A Binder for the THUMP Domain of Ribosomal RNA Large Subunit Methyltransferase K/L

The target is the THUMP domain of ribosomal RNA large subunit methyltransferase K/L from Photobacterium profundum: TAYRCCLWTRISSRIIQVLSEFTVRDDMDLYLGAAAINWTEYFSNATRIVVDFNGTNREIRNSQYGAMKVKDAIVDRFTKADLRRPNIDREQPDLRIHMRLSGEKGVLGLDM
The binder is a small protein of 78 residues, and it starts from this sequence: HSGLLTIDIYASKPYYSDGVELAKLLKEKYGNRPKKITVIAMESKYDGQWYEIDFEDDPNDYEFKSLKEAKEFIEKLN

Backbone model:
């Protein structure tokens, strides 16, 4: 089965589909960049999500803070659409949202 | 994840195969060694075709404007 094949490999790779690239100079840039994506077109509020945030820069010095800002942007999109917010589940998520920050370059994508 | 080598590939759809190709070369080079690598293969709205290879344990930036340059870089790695 697919599960057993994954257990036999010593190499793993995953493909993250890029949704957006934007400049991140501060936390407002981060929030606005993430909020520009219409998240409700990609998943419903029944989807369990997690945000993985990799990297820091001069202004965003804590990746956990960065992840929170992206999550806030996602949640606000659902709230603006009069929907319940999606649940956050770090242990068994249905969908991983990846943000990579290097200098002022932010790349945001979905782990399908 | 069951591997010792982890490669995350960030790609926009026209460049998906480029990202996979770079990941293949990195797998051949690093095989069973414990490393975490990020590959970027995308259309940058600022720079056009854009490739990056980032090693978690290396603070240097490795950025390329062509697939050929990225492949040549991988071939030179120890």
């Amino acid at each position: 089965t697919a599960y057993r094949c994954c257990l036999w490999t010593r190499i793993s790779s995953r493909i993250i589909q890029v949704l957006s690239e934007f400049t991140v100079r501060d936390d407002m840039d981060l929030y606005l960049g993430a909020a520009a994506i219409n998240w409700t077109e990609y998943f419903s509020n029944a989807t369990r999500i997690v945000v993985d945030f990799n990297g820091t820069n001069r202004e965003i010095r804590n990746s956990q803070y960065g992840a929170m800002k992206v999550k806030d942007a996602i949640v606000d999109r659902f709230t603006k659409a009069d929907l319940r917010r999606p649940n956050i589940d770090r242990e068994q998520p249905d969908l991983r949202i990846h943000m990579r920050l290097s200098g002022e370059k932010g790349v945001l994508g979905l782990d399908m | 994840h069951s591997g010792l080598l982890t490669i995350d590939i960030y790609a926009s759809k026209p460049y998906y195969s480029d990202g996979v190709e770079l990941a293949k070369l990195l797998k051949e080079k690093y095989g069973n060694r414990p490393k975490k690598i990020t590959v970027i293969a995308m259309e940058s709205k600022y720079d056009g075709q854009w490739y990056e290879i980032d090693f978690e344990d290396d603070p240097n930036d490795y950025e390329f404007k062509s697939l050929k340059e990225a492949k040549e870089f991988i071939e030179k790695l120890n």

Look first at the site on the target. One stretch runs from Arg10 through the strand residues Ile11 to Val18 and on to Glu21, Phe22 and Thr23. Nearby lie Asn54, the strand residues His98 to Ser102, Lys105 and Val107. It is a mixed surface: greasy side chains such as Ile15, Ile16 and Val107, positive charges at Arg10, Arg14, Arg100 and Lys105, and a negative charge at Glu21. What should a binder place against each? We change the binder, and compare each design with the best so far, which we call the reference. The structures and the binding effects are all computed; however plausible, they are predictions and not measurements.

1. Does mutating Gly3 to Tyr strengthen the predicted binding of the binder to the target? Result: Yes, binding is predicted to strengthen, and Tyr3 joins the reference. Position 3 lies in the loop before the binder's first strand. The starting design has no placement the model trusts, so there are no earlier contacts to compare. In the new model Tyr3 lightly touches the target's Thr9 and Arg10. Glycine has no side chain to offer, so the aromatic ring may help simply by adding surface here.

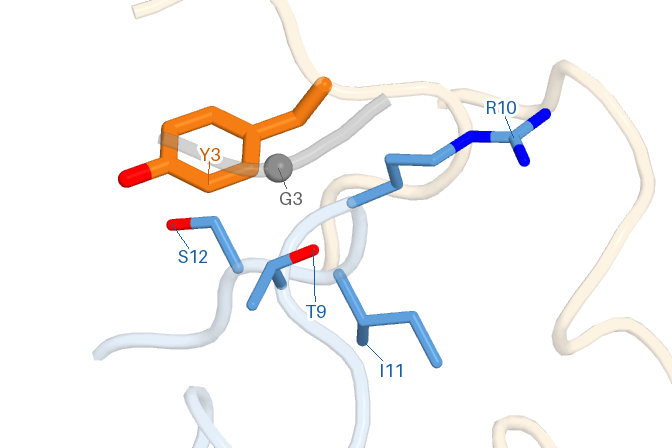
Close-up of Gly3 to Tyr near the target's Thr9, Arg10, Ile11 and Ser12, with the old side chain in gray, the new one in orange and the target in blue. These views use one predicted model apiece and draw its polar contacts as dashes; the text goes by what most predictions agree on, which may be fewer bonds.

2. Is predicted binding better after Asp8 to Glu, or not? Result: Not; it is predicted to be far worse, and Asp8 stays. In the reference, Asp8 on strand 1 forms a salt bridge with the target's Arg14 and packs against Arg14 and Ile16. With Glu8 the model no longer gives a trustworthy placement. The charge is unchanged but the side chain is longer, so the likely problem is size.

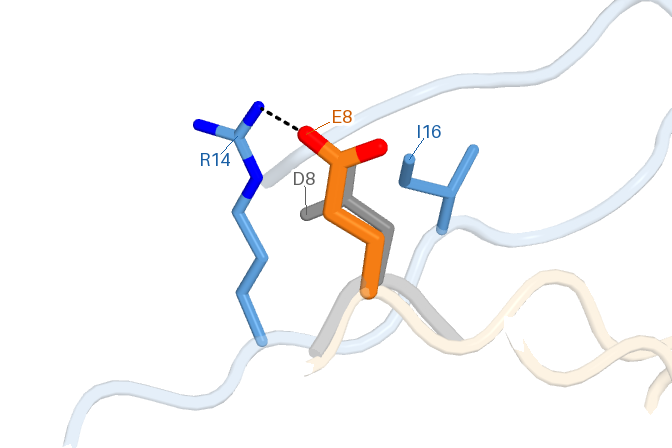
Close-up of Asp8 to Glu beside the target's Arg14 and Ile16.

3. If Ala11 to Leu and Lys45 to Arg were the only differences from the reference, would predicted binding remain the same? Result: No, it would be expected to decrease sharply, and neither mutation is kept. Ala11, on strand 1, pairs backbone to backbone with the target's Ile16 and Val18. Lys45, in a loop, hydrogen-bonds to Glu21 through its backbone, and through its side chain to the backbone of Glu21. The mutated design has no reliable placement, so these contacts cannot be traced. Leucine is much bulkier than alanine, but this design cannot say which mutation does the harm.

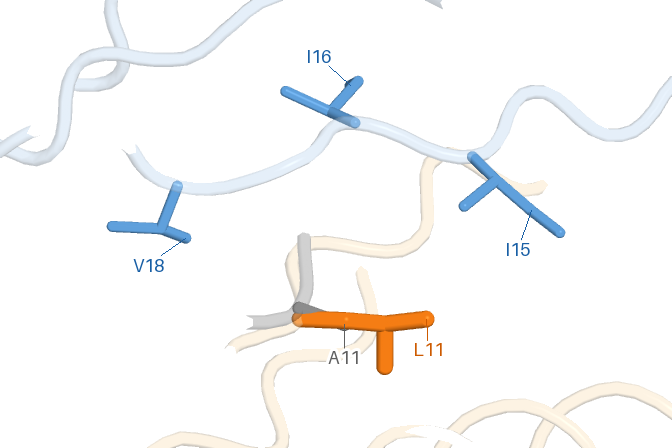
Close-up of Ala11 to Leu beside the target's Ile15, Ile16 and Val18.

4. Does combining Ile9 to Leu, Tyr46 to Arg and Glu52 to Asp strengthen the predicted binding? Result: No, binding is predicted to weaken, and the reference stands. On strand 1, Ile9 pairs with the target's Arg14 and Ile16 and packs on Ile15; Leu9 keeps only the pairing with Arg14. In the loop, Tyr46 packs on Glu21 and hydrogen-bonds to Thr23, while Arg46 makes only light contact with Glu21, Thr23 and Lys105. On strand 3, Asp52 keeps the salt bridge with Arg100. Elsewhere the binder's Trp50 and Glu63 gain contacts with Lys105, and Tyr10 loses Val18. The lost contacts may outweigh the gains, but the blame cannot be divided among the three.

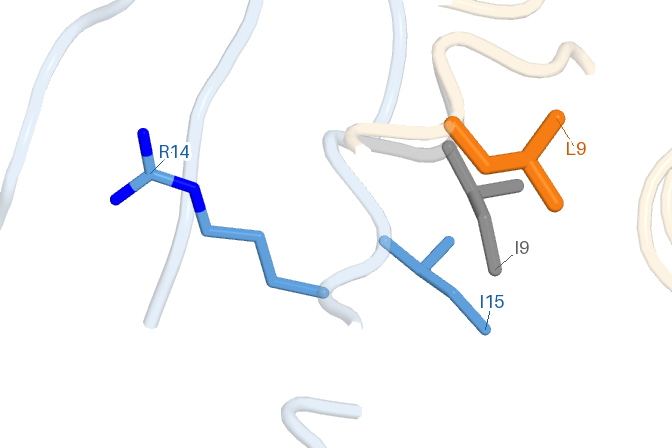
Close-up of Ile9 to Leu beside the target's Arg14 and Ile15.

5. Is predicted binding better after Ile9 to Val together with Glu52 to Gln, or not? Result: Better, yes, by prediction, and both mutations join the reference. Val9 keeps everything Ile9 had: the pairing with Arg14 and Ile16 and the packing on Ile15. Gln52 gives up the salt bridge with Arg100 and hydrogen-bonds to Ser102 instead. Around them, Lys45 now packs on Glu21, Tyr46 on Lys105 and Trp50 on Ser102, while Tyr10 loses Val18 and Ile40 loses Arg100. An uncharged polar group may suit Ser102, but the two mutations are not separated.

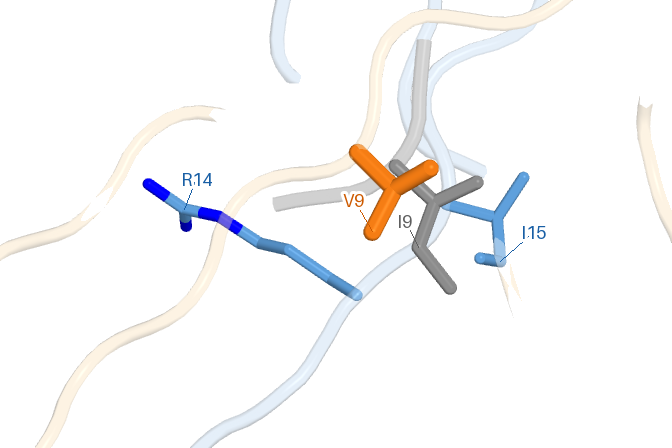
Close-up of Ile9 to Val beside the target's Arg14 and Ile15.

6. If Ile40 to Leu were the only difference from the reference, would predicted binding remain the same? Result: No, it would be expected to decrease greatly, so Ile40 stays. This residue on strand 2 has only slight contact with the target's Arg100 and Ser102. With Leu40, confidence in the placement is gone. The two side chains match in size and polarity and differ only in shape, and the contacts do not explain so large a loss.

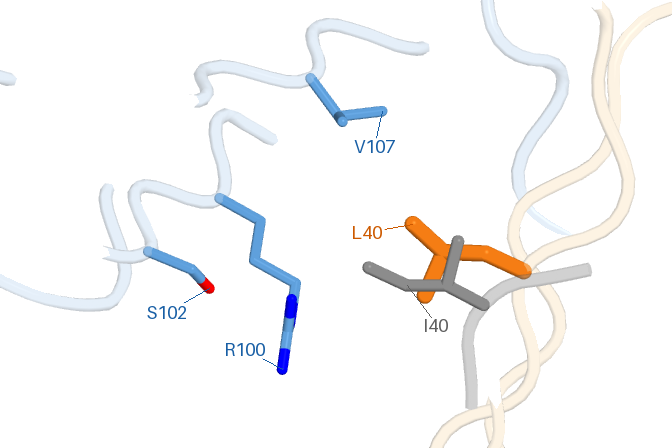
Close-up of Ile40 to Leu near the target's Arg100, Ser102 and Val107.

7. Does Asp8 to Glu strengthen the predicted binding now that the reference carries Val9 and Gln52? Result: No, binding is again predicted to be far weaker, and Asp8 remains. As before, Asp8 holds a salt bridge with the target's Arg14 and packs on Arg14 and Ile16, and as before the model loses its confident placement with Glu8. The new surroundings do not rescue the longer acid, which fits the idea that length matters here as well as charge.

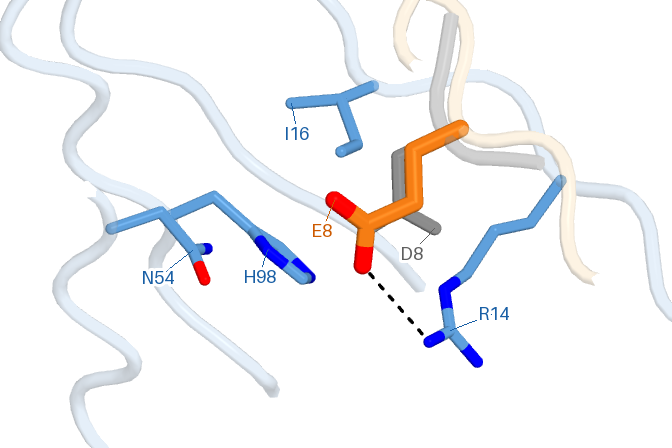
Close-up of Asp8 to Glu near the target's Arg14, Ile16, Asn54 and His98.

8. Is predicted binding better after Ala11 to Val, or not? Result: Better, yes, as modelled, and Val11 joins the reference. The backbone pairing with the target's Ile16 and Val18 is the same before and after. Elsewhere, Asp8 no longer packs on Arg14 and Val20 no longer packs on Ile15. The listed contacts therefore do not account for the gain; valine's modest extra greasy bulk may help in some way they do not capture.

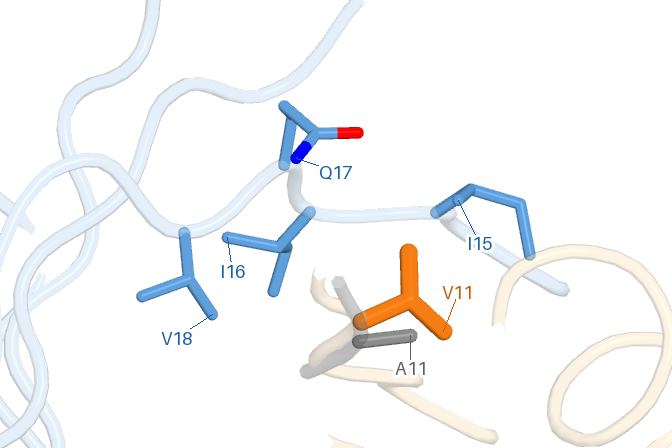
Close-up of Ala11 to Val beside the target's Ile15, Ile16, Gln17 and Val18.

9. If Gly31 to Ala and Tyr46 to His were the only differences from the reference, would predicted binding remain the same? Result: Yes, it would be expected to stay about the same, and neither mutation is carried forward. Residue 31, in a loop, lightly touches the target's Ile11 either way. Tyr46 packs on Glu21 and Phe22 and hydrogen-bonds to Thr23, both to its side chain and to its backbone; His46 only grazes Glu21 and Thr23. That is a real loss of contact with little predicted cost, so this part of the loop may be forgiving.

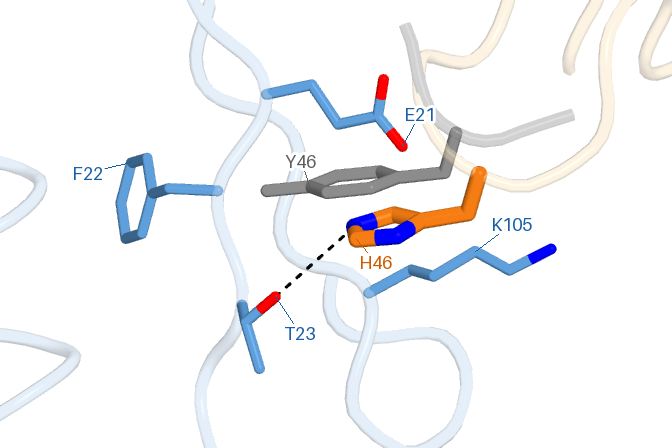
Close-up of Tyr46 to His near the target's Glu21, Phe22, Thr23 and Lys105.

10. Does combining Leu4 to Asn, Ile7 to Val and Glu43 to Phe strengthen the predicted binding? Result: No, binding is predicted to weaken, and the reference is unchanged. On strand 1, Leu4 packs on the target's Thr9, whereas Asn4 merely brushes Arg10. Val7 keeps the backbone pairing of Ile7 with Ser12 and Arg14. On strand 2, residue 43 touches Glu21 only lightly in both forms. The binder's Lys27 gains packing on Ser13. Swapping greasy Leu4 for a polar residue is one plausible cost, but nothing here isolates it.

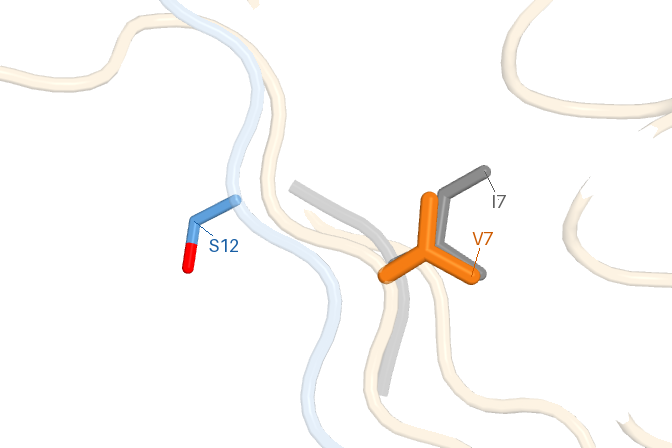
Close-up of Ile7 to Val beside the target's Ser12.

11. Is predicted binding better after Ala23 to Leu with Tyr46 to Ile, or not? Result: Not better; it is predicted to be about unchanged, and the reference stays. On helix 1, Leu23 packs on the target's Ser13, which Ala23 only grazed. Ile46 has no lasting contact, so Tyr46's packing on Glu21 and Phe22 and its hydrogen bonds to Thr23 disappear. Lys45 also loses its side-chain contacts with Glu21, and Asp54 its packing on Arg100. The larger Leu23 may offset some of this, though the pair cannot be split.

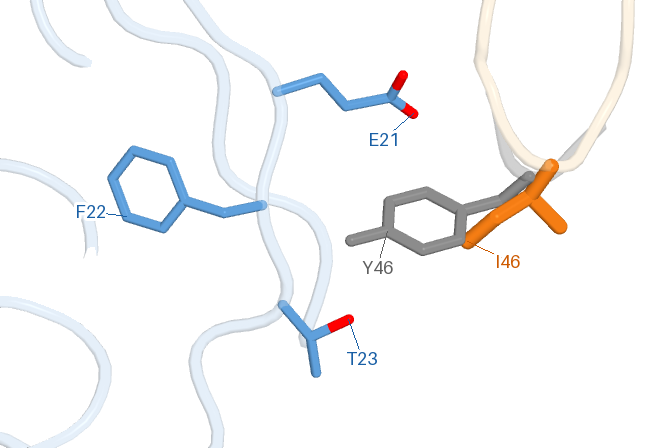
Close-up of Tyr46 to Ile near the target's Glu21, Phe22 and Thr23.

12. If Asp8 to Trp and Lys45 to Phe were the only differences from the reference, would predicted binding remain the same? Result: No, it would be expected to decrease, and both original residues stay. Trp8 packs on the target's Arg14 and Ile16 but cannot form the salt bridge Asp8 makes with Arg14. Phe45 keeps the backbone hydrogen bond to Glu21 and loses the side chain's hydrogen bond and packing there. Each mutation removes a charge that faces an opposite one, a likely cost, though their shares are unknown.

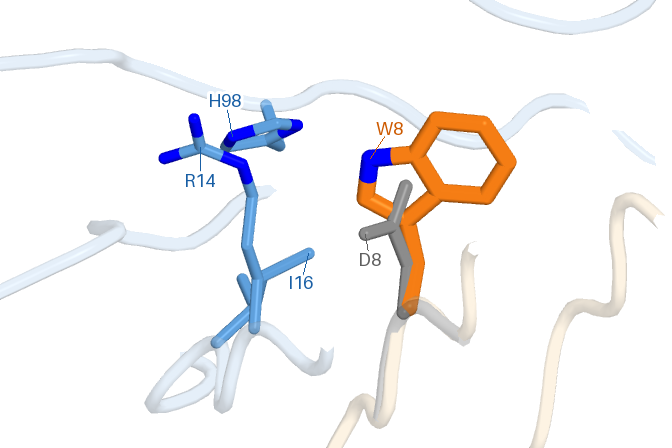
Close-up of Asp8 to Trp near the target's Arg14, Ile16 and His98.

13. Does Tyr10 to Val together with Thr38 to Gln strengthen the predicted binding? Result: No, binding is predicted to be far weaker, and neither is kept. Tyr10, on strand 1, packs on five target residues: Ile16, Val18, His98, Arg100 and Val107. Val10 reaches only Ile16 and His98. On strand 2, Gln38 gains hydrogen bonds to Asn54 and Arg100, which Thr38 only touched, while Asp54 loses its packing on Arg100. The loss of the large aromatic side chain is a reasonable suspect, but the mutations came together.

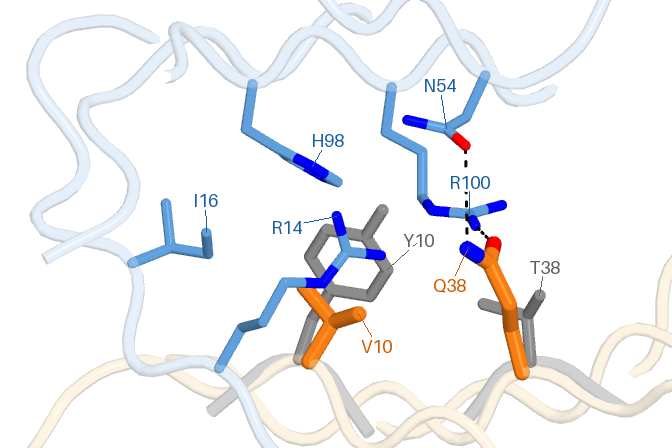
Close-up of Tyr10 to Val and Thr38 to Gln, with the old binder laid onto the new pose, near the target's Arg14, Ile16, Asn54, His98 and Arg100.

14. Is predicted binding better after Glu63 to Ile, or not? Result: Not; it is predicted to be far worse, so Glu63 remains. This strand 4 residue has no lasting contact with the target in either form. The changes are elsewhere: Met42 loses Val18, Tyr46 loses its hydrogen bond to Thr23 and Trp50 loses Val107. Ser44 gains a hydrogen bond to Lys105, but Asp47 now lies close to Glu21. Two negative charges brought together may be part of the cost; how residue 63 causes the shift is not clear from the contacts.

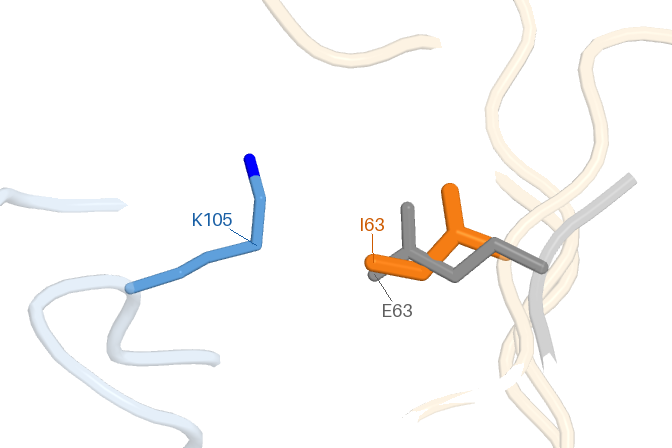
Close-up of Glu63 to Ile, with the target's Lys105.

15. If Leu4 to Met and Asp54 to Glu were the only differences from the reference, would predicted binding remain the same? Result: No, it would be expected to decrease greatly, and the reference holds. Met4 moves its packing from the target's Thr9 to Arg10 and Ser12. On strand 3, Glu54 keeps the salt bridge with Arg100 but loses the packing Asp54 had there. These are modest changes for so large a predicted loss, so the contacts explain it only in part, and neither mutation can be singled out.

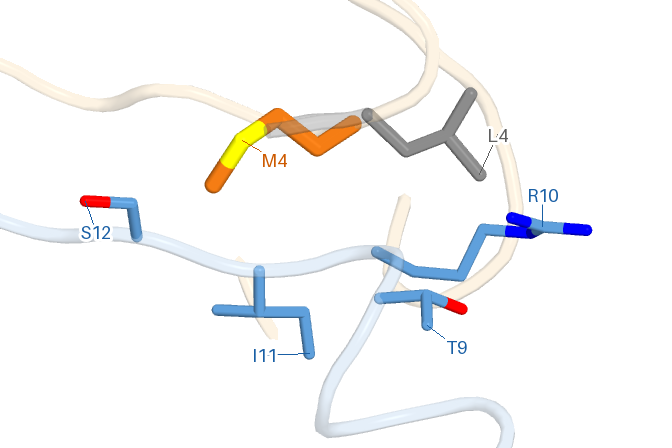
Close-up of Leu4 to Met near the target's Thr9, Arg10, Ile11 and Ser12.

16. Does Lys27 to Val strengthen the predicted binding? Result: No, binding is predicted to stay about the same, and Lys27 is retained. On helix 1, both residues pack on the target's Ile11. The positive charge has no partner listed in the reference, so losing it may cost little.

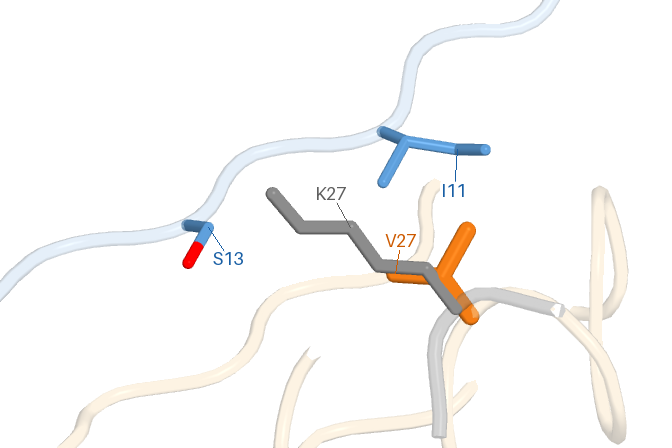
Close-up of Lys27 to Val near the target's Ile11 and Ser13.

17. Is predicted binding better after Val39 to Ile, Asp61 to Pro and Asn78 to Gln, or not? Result: Better, yes, by prediction, and all three join the reference. None of these positions, on strand 2, in a loop and at the chain's end, has lasting contact with the target before or after. The one gain listed is a hydrogen bond from Gln52 to Arg100. Any benefit may be indirect, through the binder's own fold, but the contacts do not show that, and the three are not separated.

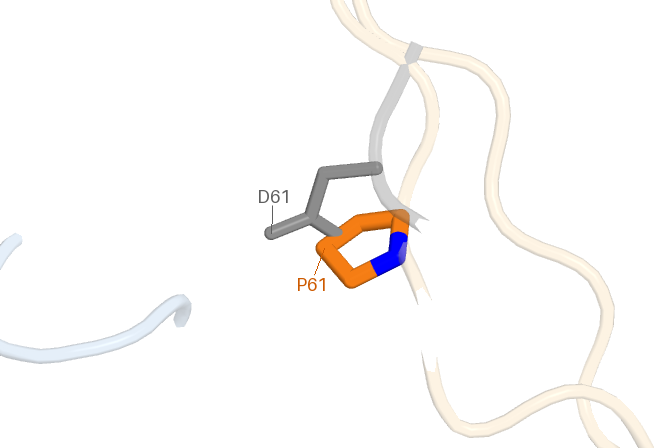
Close-up of Asp61 to Pro, with no target residue close enough to be drawn.

18. If Gly31 to Arg were the only difference from the reference, would predicted binding remain the same? Result: No, it would be expected to decrease, and Gly31 stays. Gly31 lightly touches the target's Ile11; Arg31 lightly touches Thr9 and Ile11. Tyr3 even gains a backbone pairing with Arg10. A long, charged side chain that finds only slight contact may be a poor trade here, especially with the like charge of Arg10 in the neighborhood.

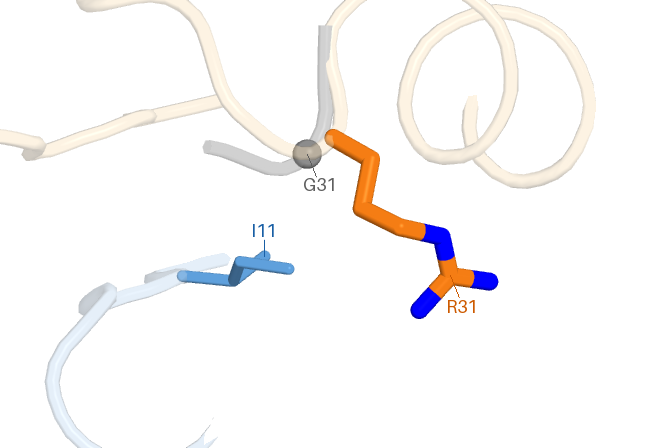
Close-up of Gly31 to Arg beside the target's Ile11.

19. Does Leu4 to Trp strengthen the predicted binding? Result: No, binding is predicted to stay about the same, and Leu4 is kept. In the current reference Leu4 packs on the target's Arg10. Trp4 packs there too and adds a backbone pairing with Arg10. Both side chains are large and greasy, which may be why the model hardly distinguishes them.

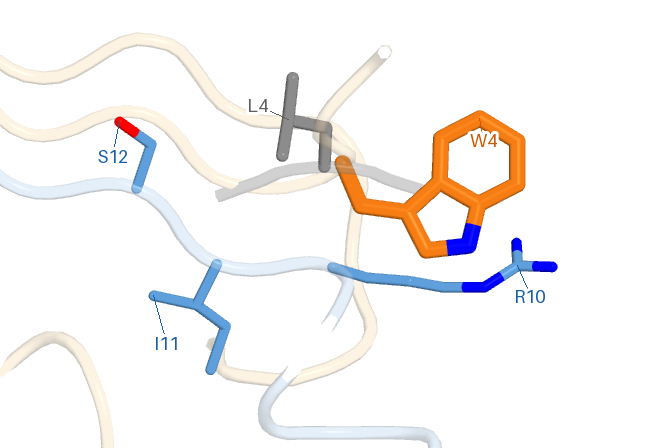
Close-up of Leu4 to Trp near the target's Arg10, Ile11 and Ser12.

The overall best is therefore the reference as it stands, with Tyr3, Val9, Val11, Ile39, Gln52, Pro61 and Gln78. It has a confident modelled interface and is predicted to bind far better than the start: HSYLLTIDVYVSKPYYSDGVELAKLLKEKYGNRPKKITIIAMESKYDGQWYQIDFEDDPNPYEFKSLKEAKEFIEKLQ

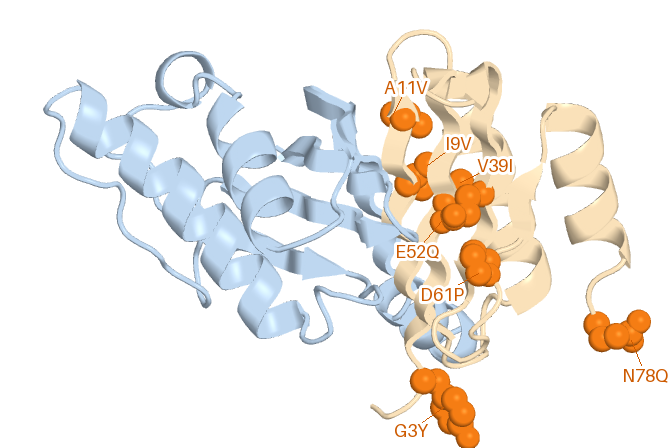
The whole final complex, with the target in pale blue, the binder in pale orange and the side chains that differ from the start as orange spheres.

So what does this target want from a binder? The predictions favor a first strand that pairs with the target's Ser12 to Val18. Position 8 carries much of the interface and calls for a short acid facing Arg14: Glu fails twice on its own, and Trp does worse alongside a second mutation. Val suits positions 9 and 11, though its gain at 9 came with Gln52. Position 10 probably wants a large aromatic to cover Ile16, His98 and Arg100.

Around that strand, a greasy side chain fits at position 4, where Leu and Trp are predicted to be equal, and Tyr is favored over Gly at position 3. Lys45 answers Glu21, Asp47 answers Lys105 and Asp54 answers Arg100; keeping them is the cautious choice, since 45 and 54 were changed only in company and 47 never was. Gln52, with its hydrogen bonds to Arg100 and Ser102, belongs to a favored pair. Position 46 looks tolerant, as His and Ile cost little in their pairs.

What should be avoided? The predictions speak against lengthening Asp8, placing Arg at position 31, and changing Ile40 to Leu or Glu63 to Ile. The last two are a useful caution: a residue with little or no contact of its own can still matter greatly to the predicted binding.